# Mutating a helical minibinder against a Lamiales cystatin domain-containing protein

This site on a cystatin domain-containing protein from Lamiales posed a mixed chemical problem. An 87-residue minibinder had to cover helical surface rich in aliphatic and small residues, along with strands where aromatic rings lay among positive charges.

Target sequence: MAFRKCPPPVFIILCLLVNQYSTASATTDGQNLLHFSRWRPIADLKDPKVLEISGFAVSEHNKLAKTNLKLQSVINGNMRVLGGRNYRLVISAVDGDVQNNYLALVYEKTWQHFKILTSFRKIATLA

Starting binder: DIIKIIFKLQMKKEKVAEIIRKLVKEYRRVFREYDYENRHHHHNHHHQHKLLEELFVIEEKLQDALKLHKKLQREQMKYIRIFLAQQ

The predicted pose of the binder on its target:
């Protein structure tokens, strides 16, 4: 509508196709950023490091929330490097006789012997 | 009016693209600060953790914006195809 001449509808569509490069540039930048920081599946959930991290998560949660969860198993998990190692674990833990699943995020700087529990929350177990 | 719908969807895509550009810029700024703190103040774990949490929030927002853009793109292409089929 704001053209000096009102071009045929086909030219209007062609202009829109050219303008898609502007939004495509933005989405490409966003996709590349997320790909660089992509989470990767942990191949061996029984790796001593994974068990160490999951145990830390439960212990820290228990201290912070004043609970007595006991780690049962690690169901799955992902890791990525962003500064240090970032673990995202789905764990099974028992509260007395009640089993629940939890999502735990732990950040680790191995070279500084530093770990911190970033997030710990109950998740739905429905399949 | 198919052409009006196509233009309205283009305007929405541009708004979402601007949000994406701002999120990418903010992420890069926060990441540079995180990287600097990690290299020079590596015992300040609380501050570094807050910057890391901020990066994760930006990533989730970016994922949502990209998903919305993809949805808008598919909807717009649907109407473009309808318009071209009427020619």

All structures and changes in binding described here were predicted, not measured. Each step mutated the reference, the best design up to that point, and mutations were carried forward only when the step improved on it.

## Step 1: L52I

Binder L52, in helix 2, lay against target L82 and Y107. With L52I applied, predicted binding stayed flat. Isoleucine kept only the target Y107 contact, suggesting some tolerance in hydrophobic shape.

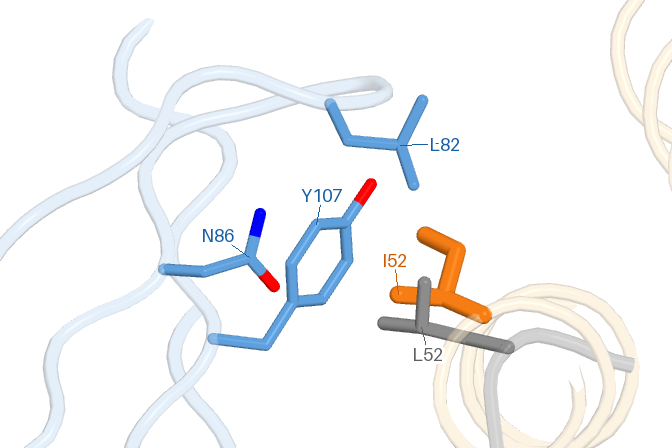
L52I beside target L82, N86 and Y107, with the old side chain gray, the new one orange and target residues blue. Dashes in these pictures mark polar contacts in a single prediction; the text goes by what most predictions agree on, which may be fewer bonds.

## Step 2: N38Y

Binder N38, in helix 1, hydrogen-bonded to target K109. N38Y was expected to make binding neither stronger nor weaker. Tyrosine rested on target G83 instead, perhaps offsetting the lost bond.

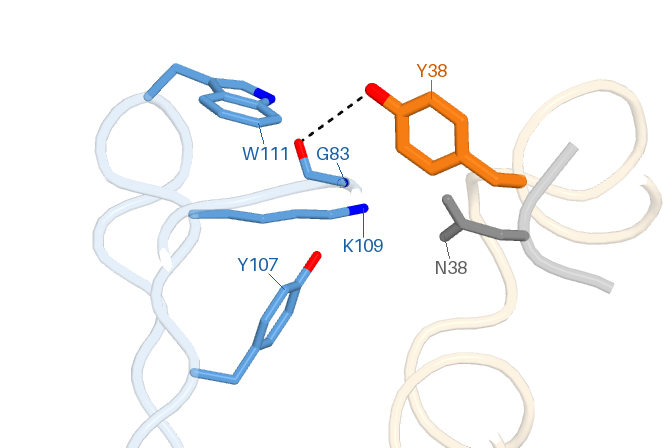
N38Y near target G83, Y107, K109 and W111.

## Step 3: R21K and L62M

Binder R21 bonded to the target S22 backbone and touched A26, while binder L62 met target G30, L33 and L34. Introducing R21K and L62M preserved predicted affinity. The backbone bond and the target L33 contact disappeared, so neither seemed essential.

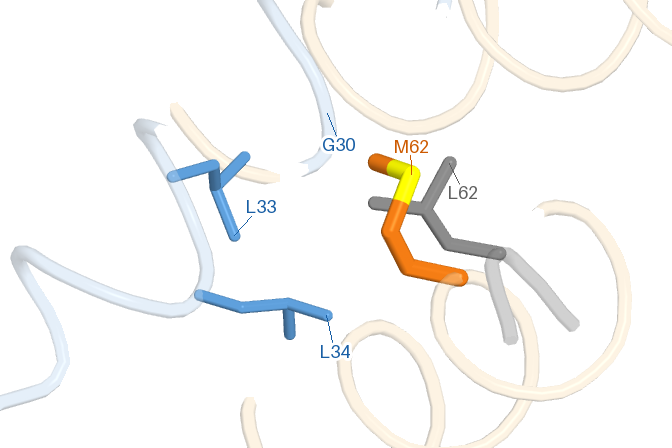
L62M beside target G30, L33 and L34.

## Step 4: I20Y, H49I and Q63D

Binder I20, H49 and Q63 touched target A26, T118 and L34, respectively. The binder with I20Y, H49I and Q63D was expected to bind less avidly than the reference.

Tyrosine added backbone bonds to target T27 and Q31, and isoleucine reached target Y107 and I116, but aspartate found no lasting partner. Three other helix 1 contacts vanished, possibly because the bulky tyrosine disturbed the fit.

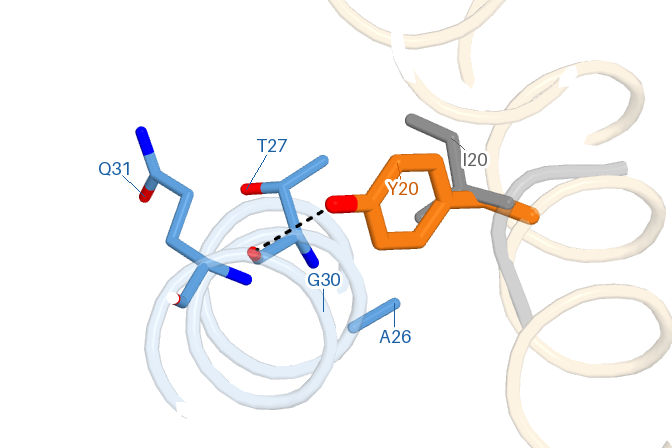
I20Y with target A26, T27, G30 and Q31.

## Step 5: Y27F

Binder Y27, in helix 1, touched target L33 and hydrogen-bonded to S37. Computationally, the Y27F binder bound comparably to the reference. Phenylalanine retained target L33 without the bond, suggesting that the hydroxyl was dispensable.

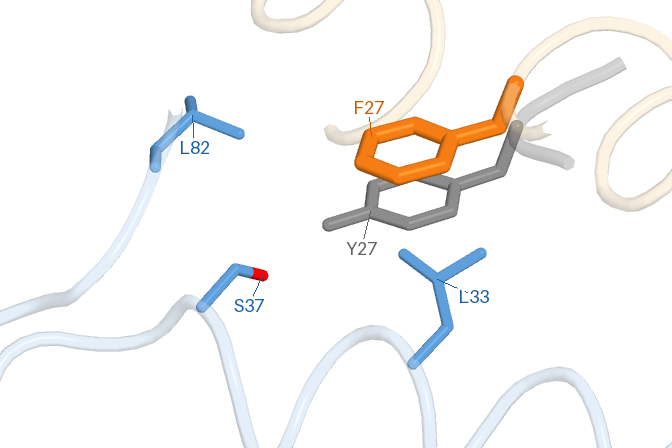
Y27F near target L33, S37 and L82.

## Step 6: Y34L

Binder Y34, in helix 1, covered target G83 and hydrogen-bonded to target Y107 and the L82 backbone. With Y34L applied, predicted binding went up, and this design became the reference.

Leucine kept the target G83 contact, while binder N38 gained the target G83 backbone and W111, and binder H42 bonded to target Q112. A smaller nonpolar side chain may have let its neighbours settle against the target.

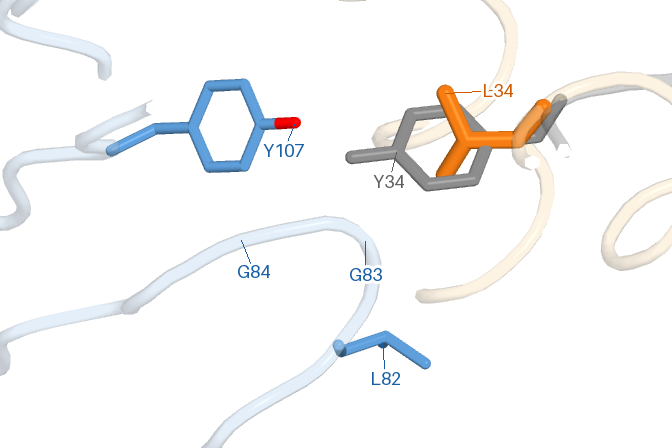
Y34L beside target L82, G83, G84 and Y107.

## Step 7: I6T, L52N and F56M

Binder I6 touched target L16, while binder L52 and F56 shared target L82 and reached Y107 and R80, respectively. There was reason to expect weaker binding from I6T, L52N and F56M. Threonine had no stable contact and the other two only grazed the strands, so lost hydrophobic burial was a likely cause.

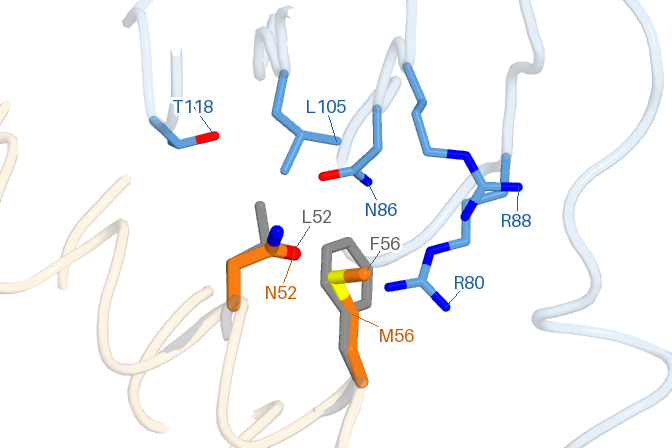
L52N and F56M near target R80, N86 and L105, with the old binder overlaid on the new pose.

## Step 8: H49I and L62V

In helix 2, binder H49 touched target T118, and binder L62 sat against the target helix around G30. Introducing H49I and L62V raised predicted affinity, and both entered the reference.

Isoleucine met target Y107 and I116, while valine kept target G30 and L34. A better hydrophobic match to the strands was plausible, although H49I was never isolated and had also appeared in the unfavorable step 4.

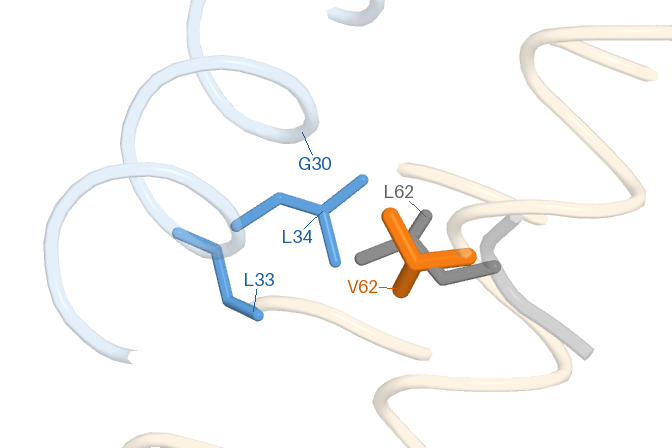
L62V beside target G30, L33 and L34.

## Step 9: F31N and L55M

Binder F31 and L55 both touched target L82, with the ring also reaching target F36. The binder with F31N and L55M was expected to bind less avidly than the reference. Methionine retained target L82, but asparagine only brushed it and binder F56 lost it, probably leaving that leucine less buried.

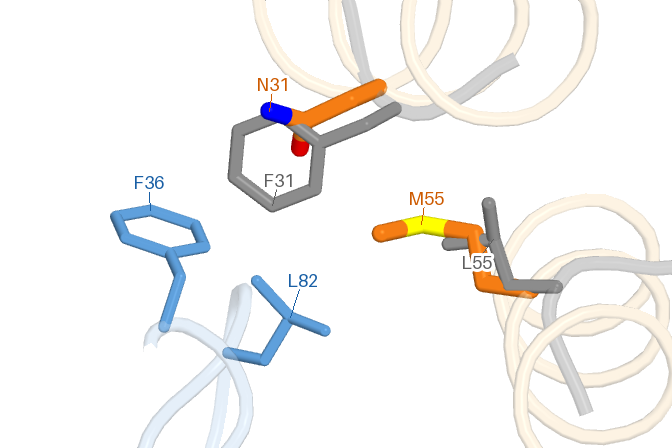
F31N and L55M with target F36 and L82.

## Step 10: H45Q, Q73F and M77Q

Binder H45 bonded to target K109 and touched F114, while binder Q73 and M77 grazed target Q20. Computationally, the binder carrying H45Q, Q73F and M77Q compared unfavorably with the reference. Binder F73 and Q77 engaged target Q20, and binder Q45 kept target F114, but losing the K109 bond may have outweighed the gains.

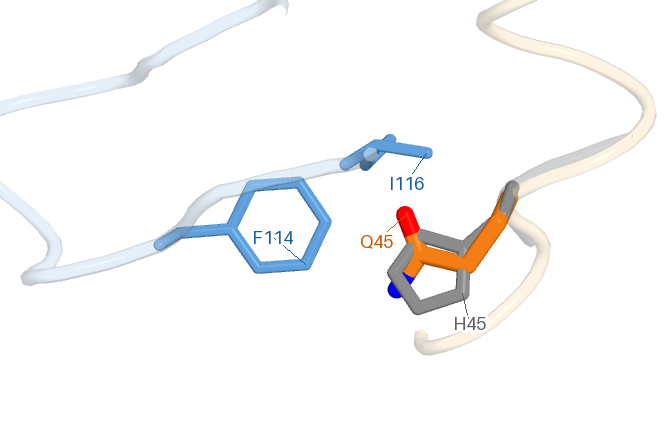
H45Q near target F114 and I116, with the old binder overlaid on the new pose.

## Step 11: H42Y

Binder H42, in the connecting loop, bonded through its backbone to target Q112. With H42Y applied, predicted binding stayed level. Tyrosine kept that bond and leaned on target W111 and Q112, extra contact that apparently added little.

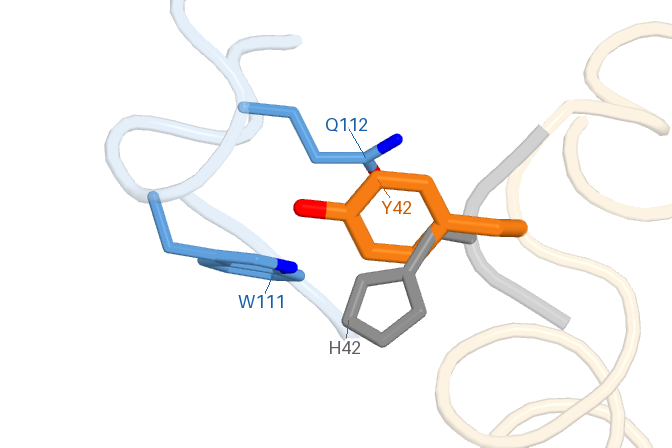
H42Y beside target W111 and Q112.

## Step 12: I49V, E59K and Q87E

Binder I49 touched target Y107 and I116, binder E59 bonded to target S37 and formed a salt bridge with R80, and binder Q87 grazed target P9. There was reason to expect much weaker binding from I49V, E59K and Q87E.

Valine lost target Y107, and the terminal glutamate made no lasting contact. Lysine engaged target L33, L34 and S37 but brought positive charge near R80, a cost that its new contacts may not have covered.

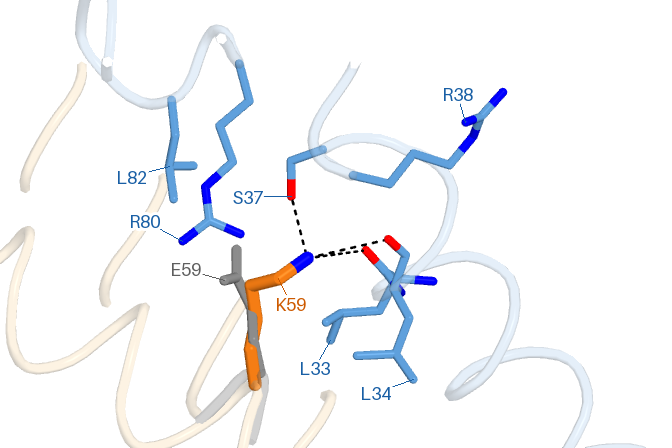
E59K among target L33, L34, S37 and R80.

## Step 13: I6N, H45V and E59Y

Binder I6 contacted target L16, binder H45 target K109 and F114, and binder E59 target S37 and R80. Introducing I6N, H45V and E59Y sharply lowered predicted affinity. All those contacts vanished and the pose shifted, placing tyrosine on target V10 and L14. Removing several anchors at once probably dislodged the binder.

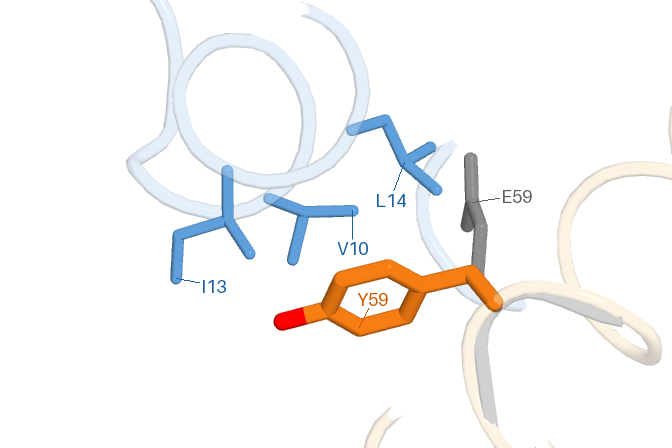
E59Y near target V10, I13 and L14, with the old binder overlaid on the new pose.

## Step 14: I6T, L52V and E59D

Binder I6 lay on target L16, binder L52 spanned target L82 and Y107, and binder E59 linked target S37 and R80. The binder with I6T, L52V and E59D was expected to bind less avidly than the reference.

Threonine kept its contact and aspartate kept the salt bridge. However, valine lost target Y107 and aspartate lost target S37, suggesting that the shorter side chains lacked reach.

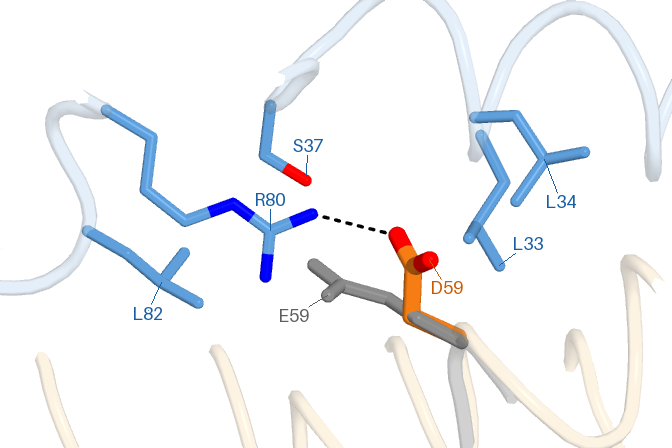
E59D near target L34, S37, R80 and L82.

## Step 15: L52Q, L55N and F83L

Binder L52 and L55 covered target L82, and binder F83 touched target P9. Computationally, the binder carrying L52Q, L55N and F83L compared very unfavorably with the reference.

Glutamine kept target Y107 and bonded to the L82 backbone, but asparagine disengaged and the new leucine only skimmed target I12. Binder F56 also left target L82, and a hydrogen bond probably could not replace so much nonpolar contact.

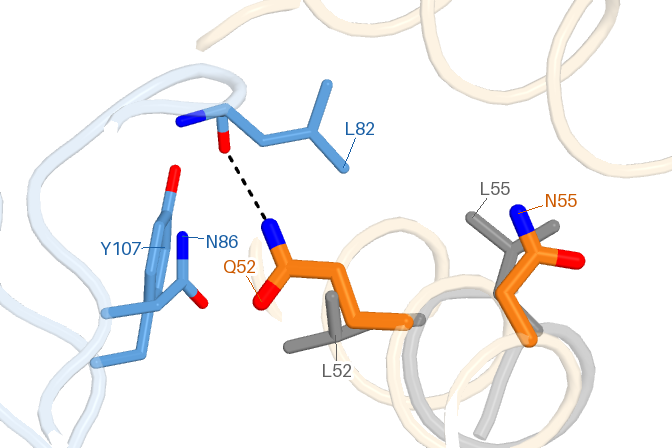
L52Q and L55N with target L82, N86 and Y107.

## Step 16: I20R, L34Q and I80T

Binder I20, L34 and I80 rested on target A26, G83 and L16, respectively. With I20R, L34Q and I80T applied, predicted binding fell steeply. The binder could not be placed reliably, so no contacts explained the result, though making three separate packing sites polar was a plausible cause.

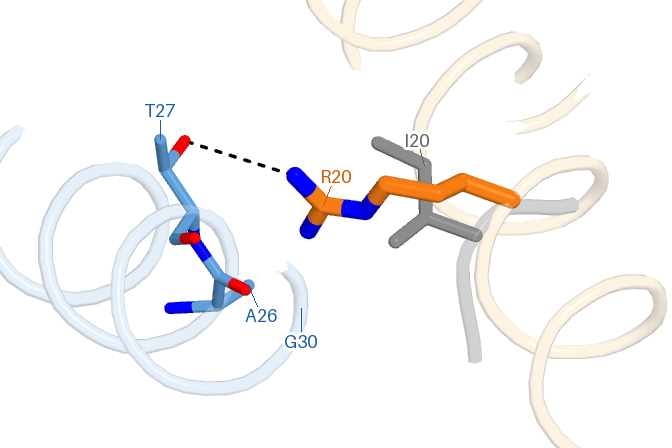
I20R with target A26, T27 and G30.

## Step 17: Y27L, L52I and E59R

Binder Y27 touched target L33, binder L52 target L82 and Y107, and binder E59 target S37 and R80. There was reason to expect stronger binding from Y27L, L52I and E59R, and all three entered the reference.

Leucine retained target L33, isoleucine met target Y107 and T118, and binder D35 gained a salt bridge to target K109. Arginine bonded to the target L34 and S37 backbones and the S37 side chain, and lay against L82. Like lysine, it sat near target R80, but its longer reach and multiple hydrogen-bond donors may have offset the repulsion. Its contribution was not isolated.

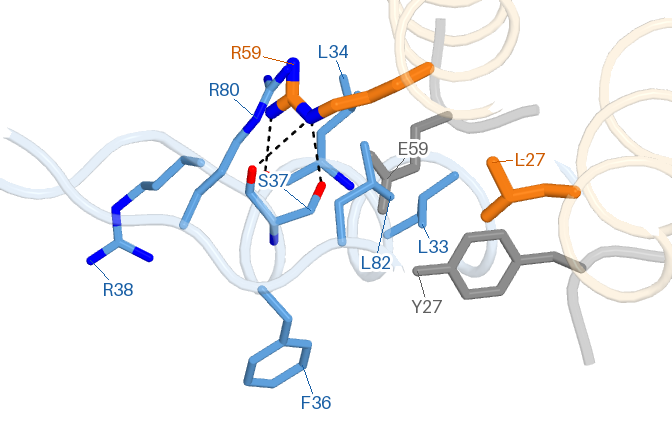
E59R and Y27L among target L33, L34, S37, R80 and L82.

## Step 18: I6V, L55N and R59H

Binder I6 touched target L16, binder L55 touched target L82, and binder R59 held the target L34 and S37 backbones. Introducing I6V, L55N and R59H greatly lowered predicted affinity. Valine and asparagine kept their partners, while histidine bonded only to the target S37 side chain. Lost backbone bonds and a polar amide against target L82 could both have mattered.

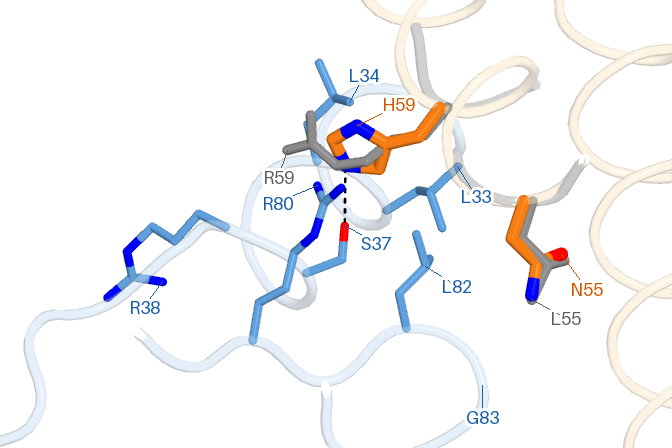
R59H and L55N near target L34, S37, R80 and L82.

## Step 19: F56H and H69F

Binder F56 contacted target R80, L82, N86 and L105, while binder H69 bonded to target T23 and touched T27. The binder with F56H and H69F was expected to bind about as avidly as the reference. Histidine gained bonds to target R80 and N86, and phenylalanine touched both threonines without bonding, so gains and losses may have cancelled.

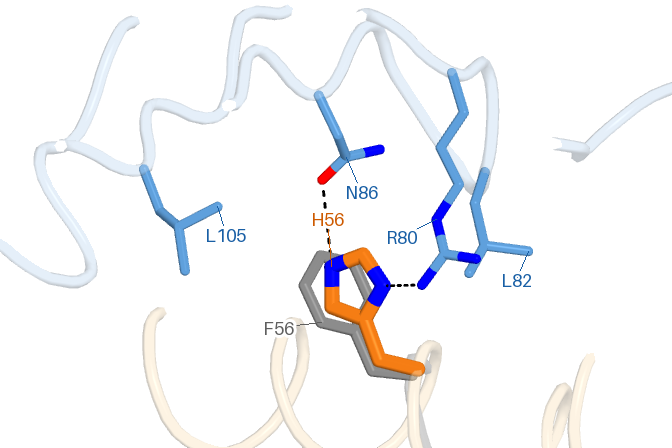
F56H beside target R80, L82, N86 and L105.

## The resulting design and the target's preferences

The best design came from step 17 and carried Y27L, Y34L, H49I, L52I, E59R and L62V. Its interface was confidently modelled, and its predicted binding was far better than that of the starting binder.

Final binder: DIIKIIFKLQMKKEKVAEIIRKLVKELRRVFRELDYENRHHHHNHHHQIKLIEELFVIREKVQDALKLHKKLQREQMKYIRIFLAQQ

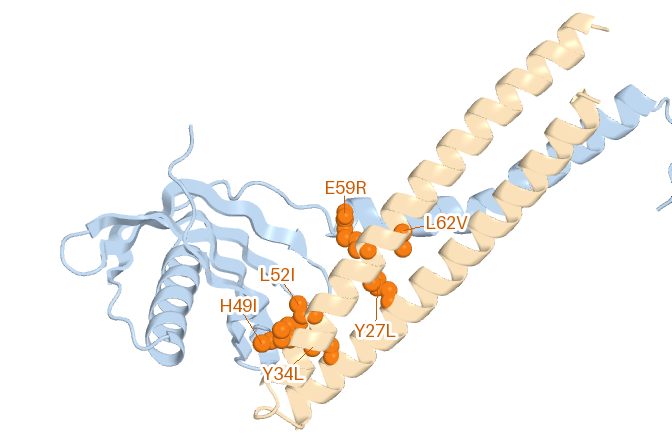
The final complex, with the target pale blue, the binder pale orange and side chains that differ from the start as orange spheres.

The predictions favored aliphatic side chains over much of this site: binder L27 and V62 against the target helix around L33, binder L34, I49 and I52 against target Y107 and I116, and binder L55, beside the F56 ring, against target L82. At binder position 59 they favored a design with arginine bonding to the target backbone, even at the price of a salt bridge. Nonpolar binder I6, I20, I80 and F83 remained along the target's helical surface.

The predictions disfavored designs with polar replacements at binder positions 6, 31, 52 or 55, tyrosine or arginine at 20, or lysine, tyrosine, aspartate or histidine at 59, although all of these were tested alongside other mutations. Overall, they favored keeping target L82 covered and the hydrophobic contacts intact over trading that packing for extra hydrogen bonds.